# Side-chain swaps in a minibinder against a Slackia CarD-like protein

The target is the CarD-like/TRCF RNAP-interacting domain-containing protein from Slackia.

Target sequence: MFKCGDKVIYKSFGVCTIEQTDYVLESMNSKGGDVPPRLYFVLKSESARGGQAFVPADKAEELIRPVIDRADAINLAQQLSEIEPEMYVDKNMHTTDQHFREELAQHDCITSMRVARTMEHRIAEQEATGHKPSALYIRLLDAARKQVQEEYAAALGLSIEEADEYLKKATSQA

Starting minibinder sequence: MSEEERQDLKFEIMLFFQEAFNELMMEDEDLGLSDEEAQAAYEAFQALMFEFLERLEERFREEEE

Folding the sequences together gives this model.
Amino acid sequence: MFKCGDKVIYKSFGVCTIEQTDYVLESMNSKGGDVPPRLYFVLKSESARGGQAFVPADKAEELIRPVIDRADAINLAQQLSEIEPEMYVDKNMHTTDQHFREELAQHDCITSMRVARTMEHRIAEQEATGHKPSALYIRLLDAARKQVQEEYAAALGLSIEEADEYLKKATSQA
Amino acid sequence: MSEEERQDLKFEIMLFFQEAFNELMMEDEDLGLSDEEAQAAYEAFQALMFEFLERLEERFREEEE
């Protein structure tokens, strides 16, 4: 059950705090009806630039999910060190882009970390053979890292920089 | 179009625009906006989006008459 103060994930808004759960948007109400007004969550993005979003309260469970709690974040970090790069290969860069963007649209930490590991591996292969890293791979890597870092920062009460360091330690393999 | 269908359409339009605008604002390229400028842009966008939805509702009511 979502309540005010909860931290949730909402699509490109990333980590948000629920500021209200019973907000009435007059612009969305049917004029002149006896129909009770639809209630909205007011979500405030935690990013410094600070977007606000409205999500119907009766659709919340399909549109938002809670940030993982601290215990689950710690357990998941132990699994992230074992994630292998994805074997998916396609020579068409547009198809490749679509594939990984669809995975990132799931907004799932394990999936996002696998995308990050995949991009790191492919970039390393390009550099090892004397090629410049693909701009596409760099963008996908940055997007994947951002999703994981933001959620871990919220879950562990860390800054983005501290979450980055935590995740580097957890995923480091000798 | 039934009243339920009109409200569903308004709801879908709101969610679509809200997400699309935020994706633009959250693109990792620097748009050169300060935090205050970004906040003003979100506020202006939300005002225009709700005005559009209100005008759409007016058009639906006119068609019913």

All structures and binding effects here come from prediction, and none is measured.

## Trial 1: R to K at position 61

This swap in helix 2 is predicted to be neutral. Arginine and lysine both carry a positive charge and only graze target K31, so the interface changes little. The starting design remains the parent, the best design so far and the base for the next trial.

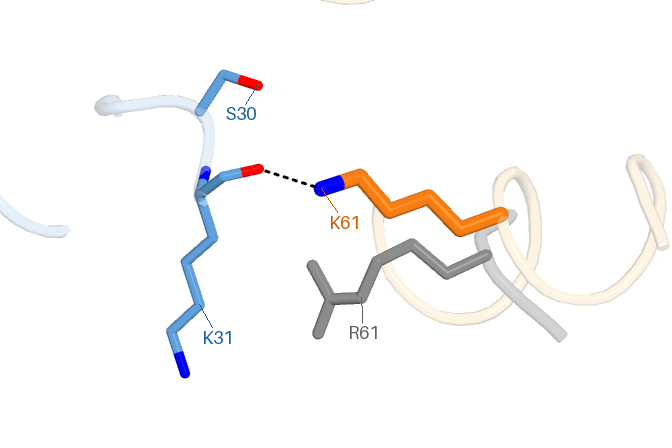
R to K at position 61, with the old side chain in gray, the new one in orange and target S30 and K31 in blue. Dashes in these pictures mark polar contacts in a single prediction; the discussion ignores those that don't recur across predictions.

## Trial 2: F to W at position 11 and L to W at position 53

The double tryptophan variant underperforms in silico and is dropped. Binder W11 keeps the phenylalanine's contacts with target P56 and K59 and adds L63, while binder W53 rests on target M28 as leucine does. The bulkier rings may fit less well, but the contacts do not explain the loss.

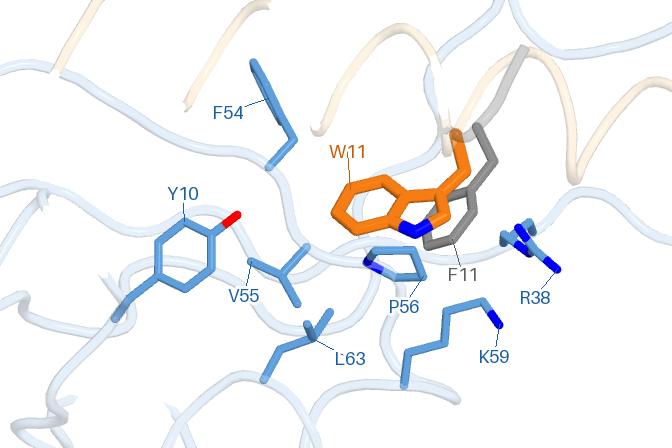
F to W at position 11, with target residues including P56, K59 and L63.

## Trial 3: Q to R at position 18 and L to V at position 33

Together these swaps are predicted to be neutral. Binder R18 still lies against target F13 and F54, but lacks glutamine's contact with A53 and hydrogen bond to the F54 backbone. In the binder's loop, V33 gains a backbone hydrogen bond to target R49, and elsewhere binder D8 pairs with target K59. Gains and losses may cancel, and the parent stays.

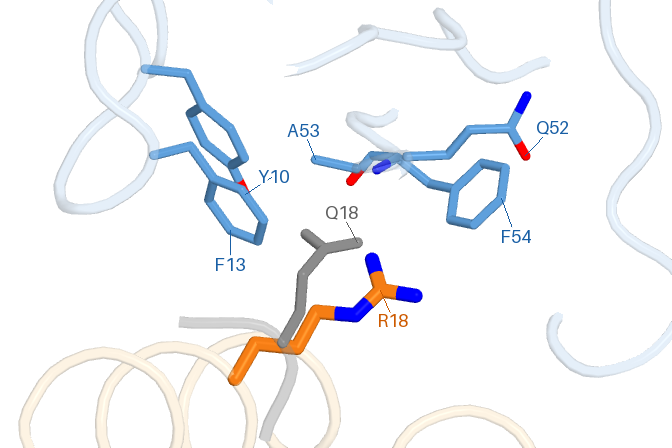
Q to R at position 18, with target Y10, F13, Q52, A53 and F54.

## Trial 4: Q to L at position 7 and F to R at position 50

The pair gives a predicted loss and is discarded. Binder L7 meets target N29, S30 and V35, where glutamine makes only faint contact. Binder R50 keeps target L25 but loses the ring's contacts with S27, M28 and F54. A charge probably suits this largely nonpolar patch poorly, although neither swap is tested alone.

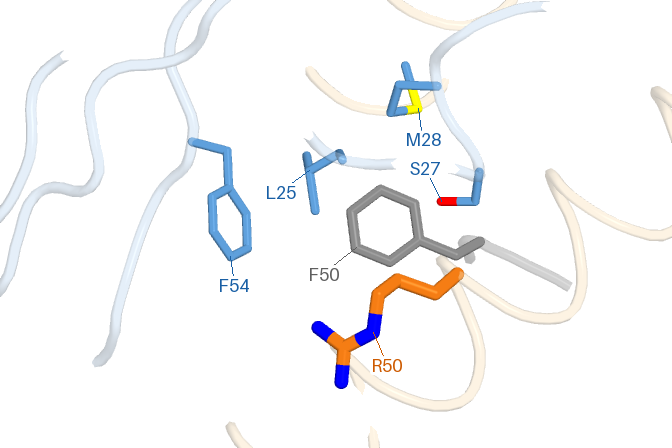
F to R at position 50, with target L25, S27, M28 and F54.

## Trial 5: M to N at position 26

Asparagine here, late in helix 1, outperforms the parent in silico. Methionine only brushes target S12, S47 and K146, whereas the shorter amide forms a hydrogen bond to the S12 backbone. A defined polar contact plausibly serves better than a loosely placed nonpolar chain. Binder F11 also reaches target R38, and binder D35 meets target R49. This design becomes the parent.

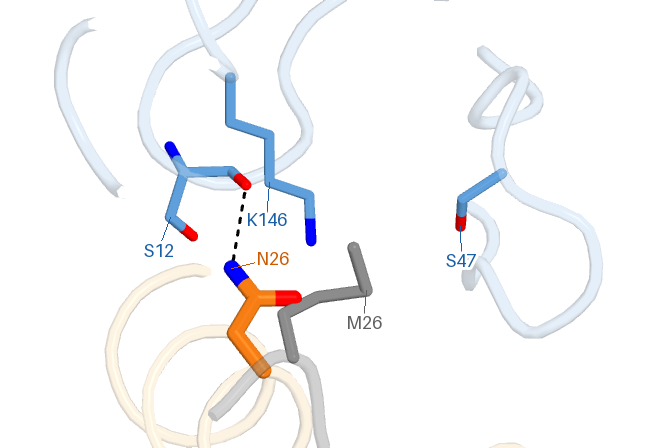
M to N at position 26, with target S12, S47 and K146.

## Trial 6: L to G at position 15 and D to N at position 28

These helix 1 swaps make no appreciable difference in silico. Glycine gives up leucine's contact with target P56, and the uncharged asparagine loses the salt bridge to target R49. Both interactions may be dispensable, or offset by new ones such as a hydrogen bond from binder Q7 to the target M28 backbone. Neither swap is kept.

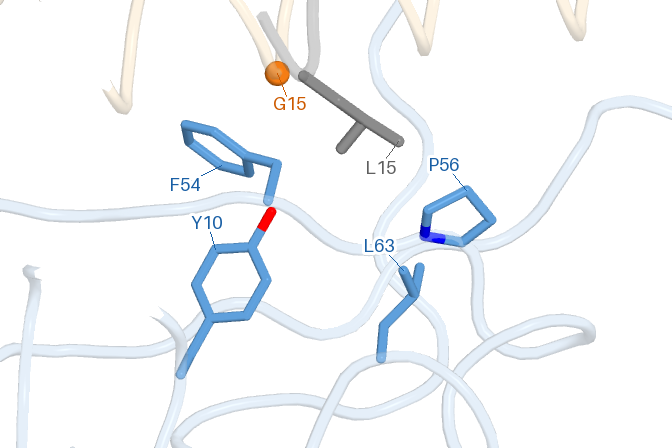
L to G at position 15, with target Y10, F54, P56 and L63.

## Trial 7: N to H at position 26

Histidine is predicted to be deleterious, so the parent keeps N26. The ring only skims target S12 and K146, and the hydrogen bond to the S12 backbone disappears. Methionine also misses that bond, which suggests that the site favors asparagine's particular reach and geometry.

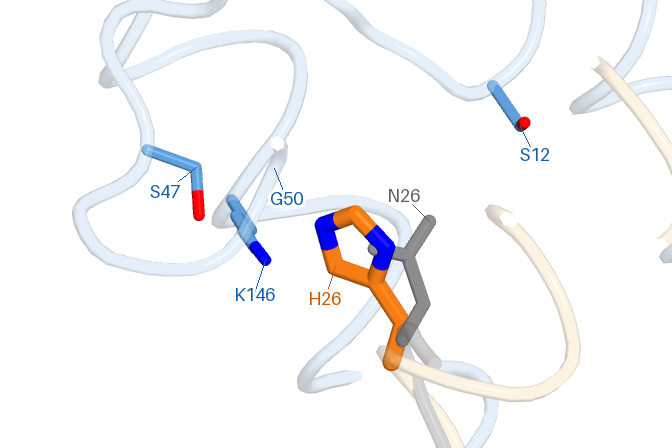
N to H at position 26, with target S12, S47, G50 and K146.

## Trial 8: E to D at position 3

Shortening this acid is predicted to be neutral. Glutamate forms a hydrogen bond to target S30, while aspartate hardly reaches S30 or V35. The bond may be worth little at the tip of helix 1, or a new one from binder Q7 to the target M28 backbone may compensate. The parent stands.

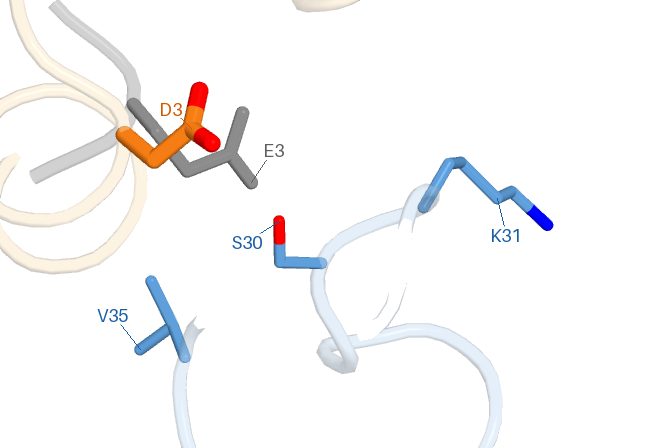
E to D at position 3, with target S30, K31 and V35.

## Trial 9: E to T at position 54

The threonine variant is level with the parent in silico and is not retained. Its shorter side chain loses glutamate's hydrogen bond to target S27, and binder S34 and D35 lose contact with target R49. These interactions appear to contribute little here.

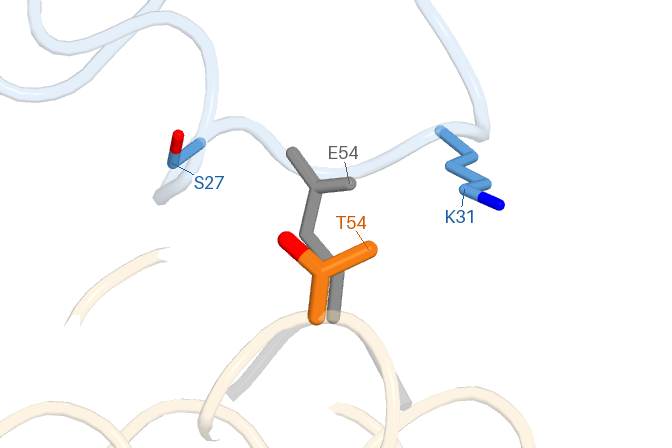
E to T at position 54, with target S27 and K31.

## Trial 10: L to E at position 15 and Y to H at position 42

This combination brings a predicted gain, and both swaps enter the parent. Binder E15 trades leucine's contact with target P56 for a hydrogen bond to Y10 and contact with Y10 and K11, whose positive charge may suit an acid. Binder H42 lies against target G50 and G51 as tyrosine does, and adds a hydrogen bond to the R49 backbone.

Elsewhere, binder D8 gains a salt bridge to target K59, and binder Q7 and K10 bond to the target M28 backbone. Better polar pairing is a plausible cause, but the credit cannot be assigned to either swap.

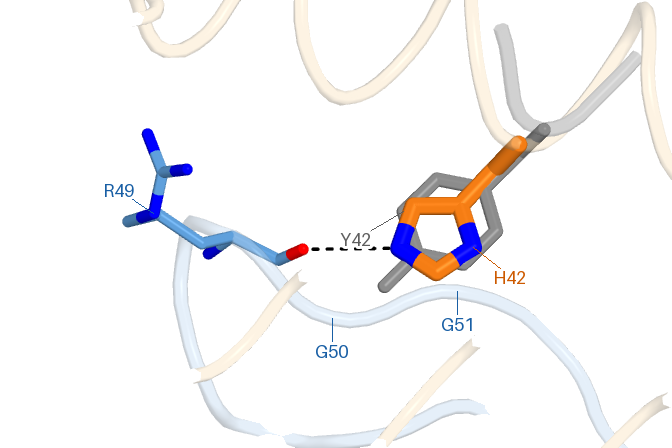
Y to H at position 42, with target R49, G50 and G51.

## Trial 11: E to H at position 3 and E to L at position 54

Replacing both acids is predicted to be neutral, leaving the parent unchanged. Binder H3 keeps contact with target V35 but loses the hydrogen bond to S30, and binder L54 touches target S27 more faintly than glutamate does. Both positions again look tolerant.

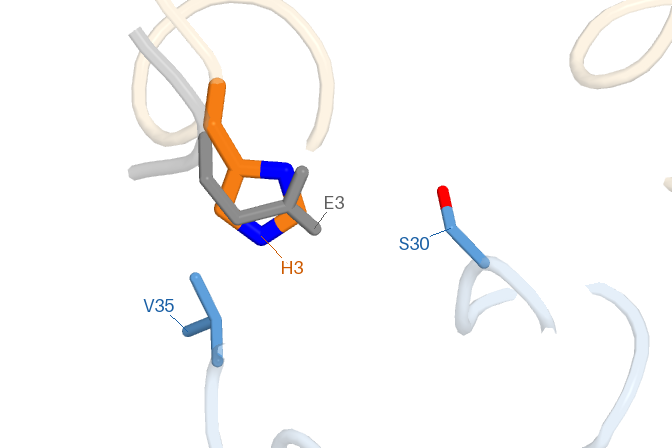
E to H at position 3, with target S30 and V35.

## Trial 12: E to N at position 27

The swap to asparagine yields neither a predicted gain nor a loss, and is set aside. Glutamate only grazes target R101, and asparagine has no lasting partner, so there seems little to lose. Binder D28 also loses its salt bridge to target R49, while binder Q39 gains a hydrogen bond to target K44.

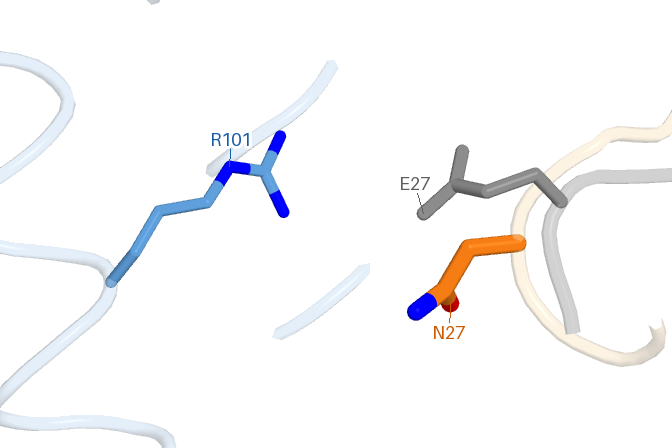
E to N at position 27, with target R101.

## Trial 13: M to W at position 14 and H to E at position 42

This variant underperforms the parent in silico and is dropped. Binder M14 fits among target L25, M28, Y40 and F54, and tryptophan loses L25 and Y40 while adding A53. Binder Q18 loses target A53 and its bond to the F54 backbone, perhaps crowded by the rigid ring. Binder E42 gives up histidine's contacts with target R49, G50 and G51. Either swap could account for the loss.

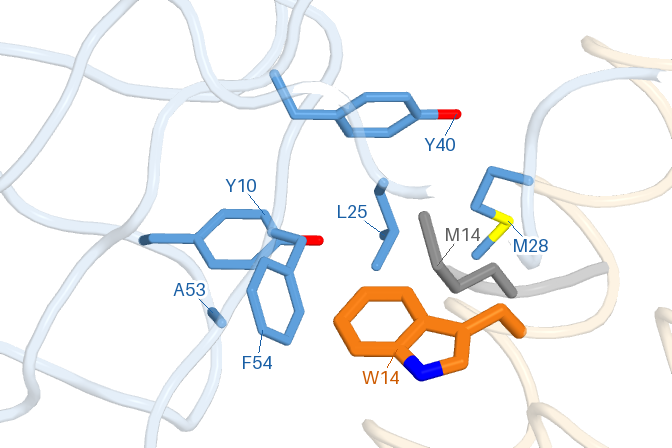
M to W at position 14, with target residues including L25, M28, Y40, A53 and F54.

## Trial 14: R to M at position 6 and K to G at position 10

The result is a large predicted loss, and the parent stays. Binder M6 sheds only a faint contact with target S30. Binder G10 loses lysine's packing against target M28 and its hydrogen bonds to the S27 and M28 backbones, and binder E3 and Q7 lose their bonds to the same target loop. Glycine may leave a gap and loosen helix 1, though its effect is not isolated.

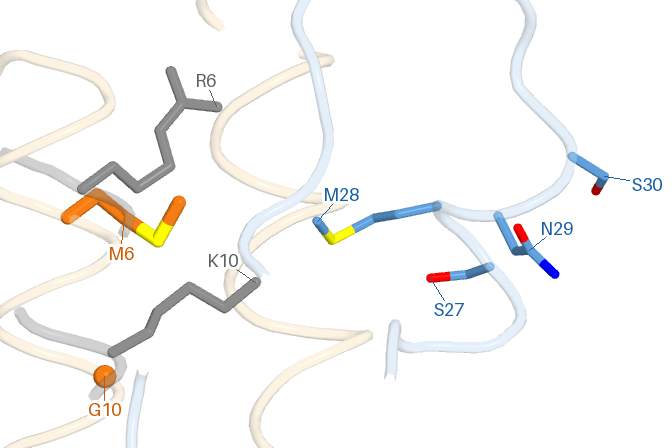
K to G at position 10 and R to M at position 6, with target S27, M28, N29 and S30.

## Trial 15: E to K at position 4

This charge reversal is predicted to be neutral and is not kept. Glutamate has no stable target contact, while lysine sits near the like charge of target R38. Binder D8 also loses its salt bridge to target K59. These changes look unfavorable, so the contacts do not explain the tie.

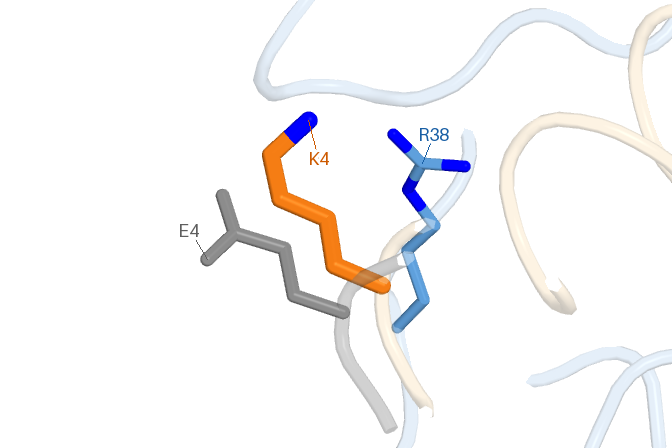
E to K at position 4, with target R38.

## Trial 16: E to R at position 54

Arginine performs about as well as glutamate in silico, so the parent holds. Both lie against target S27, although binder K10 and F50 lose contacts with that serine in the variant. Charge at position 54 seems to matter little.

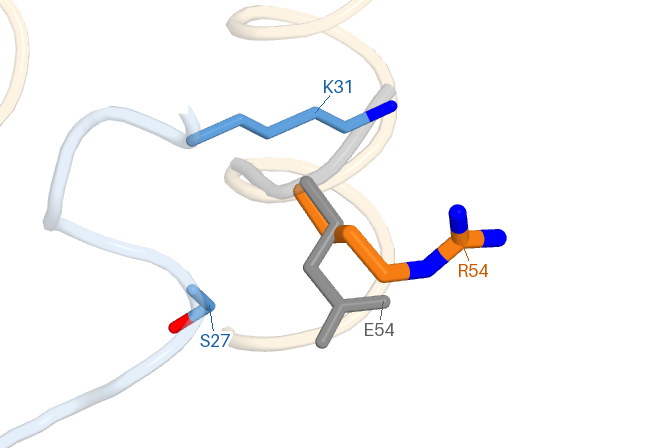
E to R at position 54, with target S27 and K31.

## Trial 17: K to L at position 10

Leucine is predicted to be beneficial and is carried forward. It keeps the contact with target M28 while giving up lysine's hydrogen bonds to the S27 and M28 backbones. Binder F11 also gains contact with target Y40. Read alongside the glycine variant, this suggests that a helix-favoring, nonpolar side chain against target M28 matters more than those bonds, perhaps because it avoids partly burying a charge.

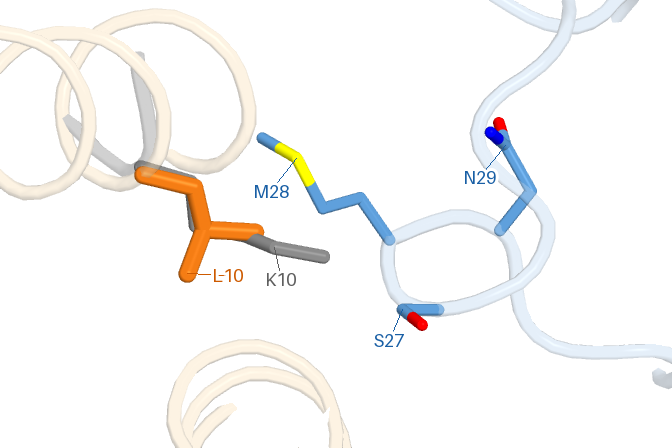
K to L at position 10, with target S27, M28 and N29.

## The resulting design

The best design comes from trial 17 and far outperforms the start in silico, with a confidently predicted interface. It carries K to L at position 10, L to E at position 15, M to N at position 26 and Y to H at position 42.

Final sequence: MSEEERQDLLFEIMEFFQEAFNELMNEDEDLGLSDEEAQAAHEAFQALMFEFLERLEERFREEEE

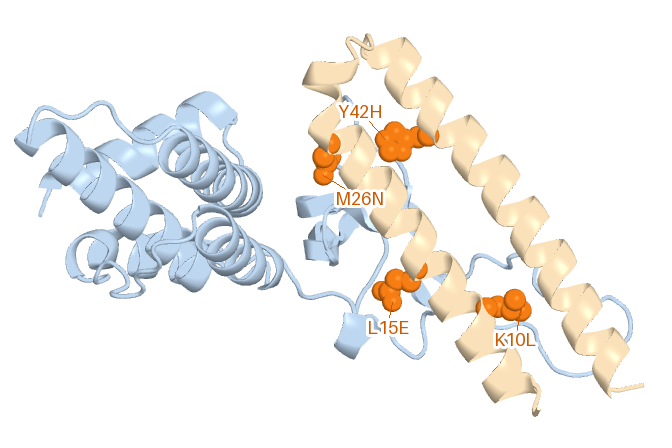
The whole final complex, with the target in pale blue, the binder in pale orange and side chains that differ from the start as orange spheres.

## What this target wants from a binder

The predictions favor a nonpolar center. Binder L10, M14, F50 and L53 cover the target patch formed by L25, M28, Y40 and F54, and binder F11 extends the cover to target V55, P56 and L63.

Around this center, they favor polar side chains that reach the target's backbone: binder Q18 to target F54, binder E19, N22 and N26 to target S12, and binder H42 to target R49. Binder E15 adds a hydrogen bond to target Y10, though its predicted benefit is seen only together with H42. Binder positions 3, 4, 27, 54 and 61 tolerate the swaps tried without a predicted gain.

The predictions disfavor histidine or methionine in place of binder N26. On the less certain evidence of paired swaps, they also argue against tryptophan at positions 11, 14 and 53, arginine at 50, glutamate at 42 and, above all, glycine at 10.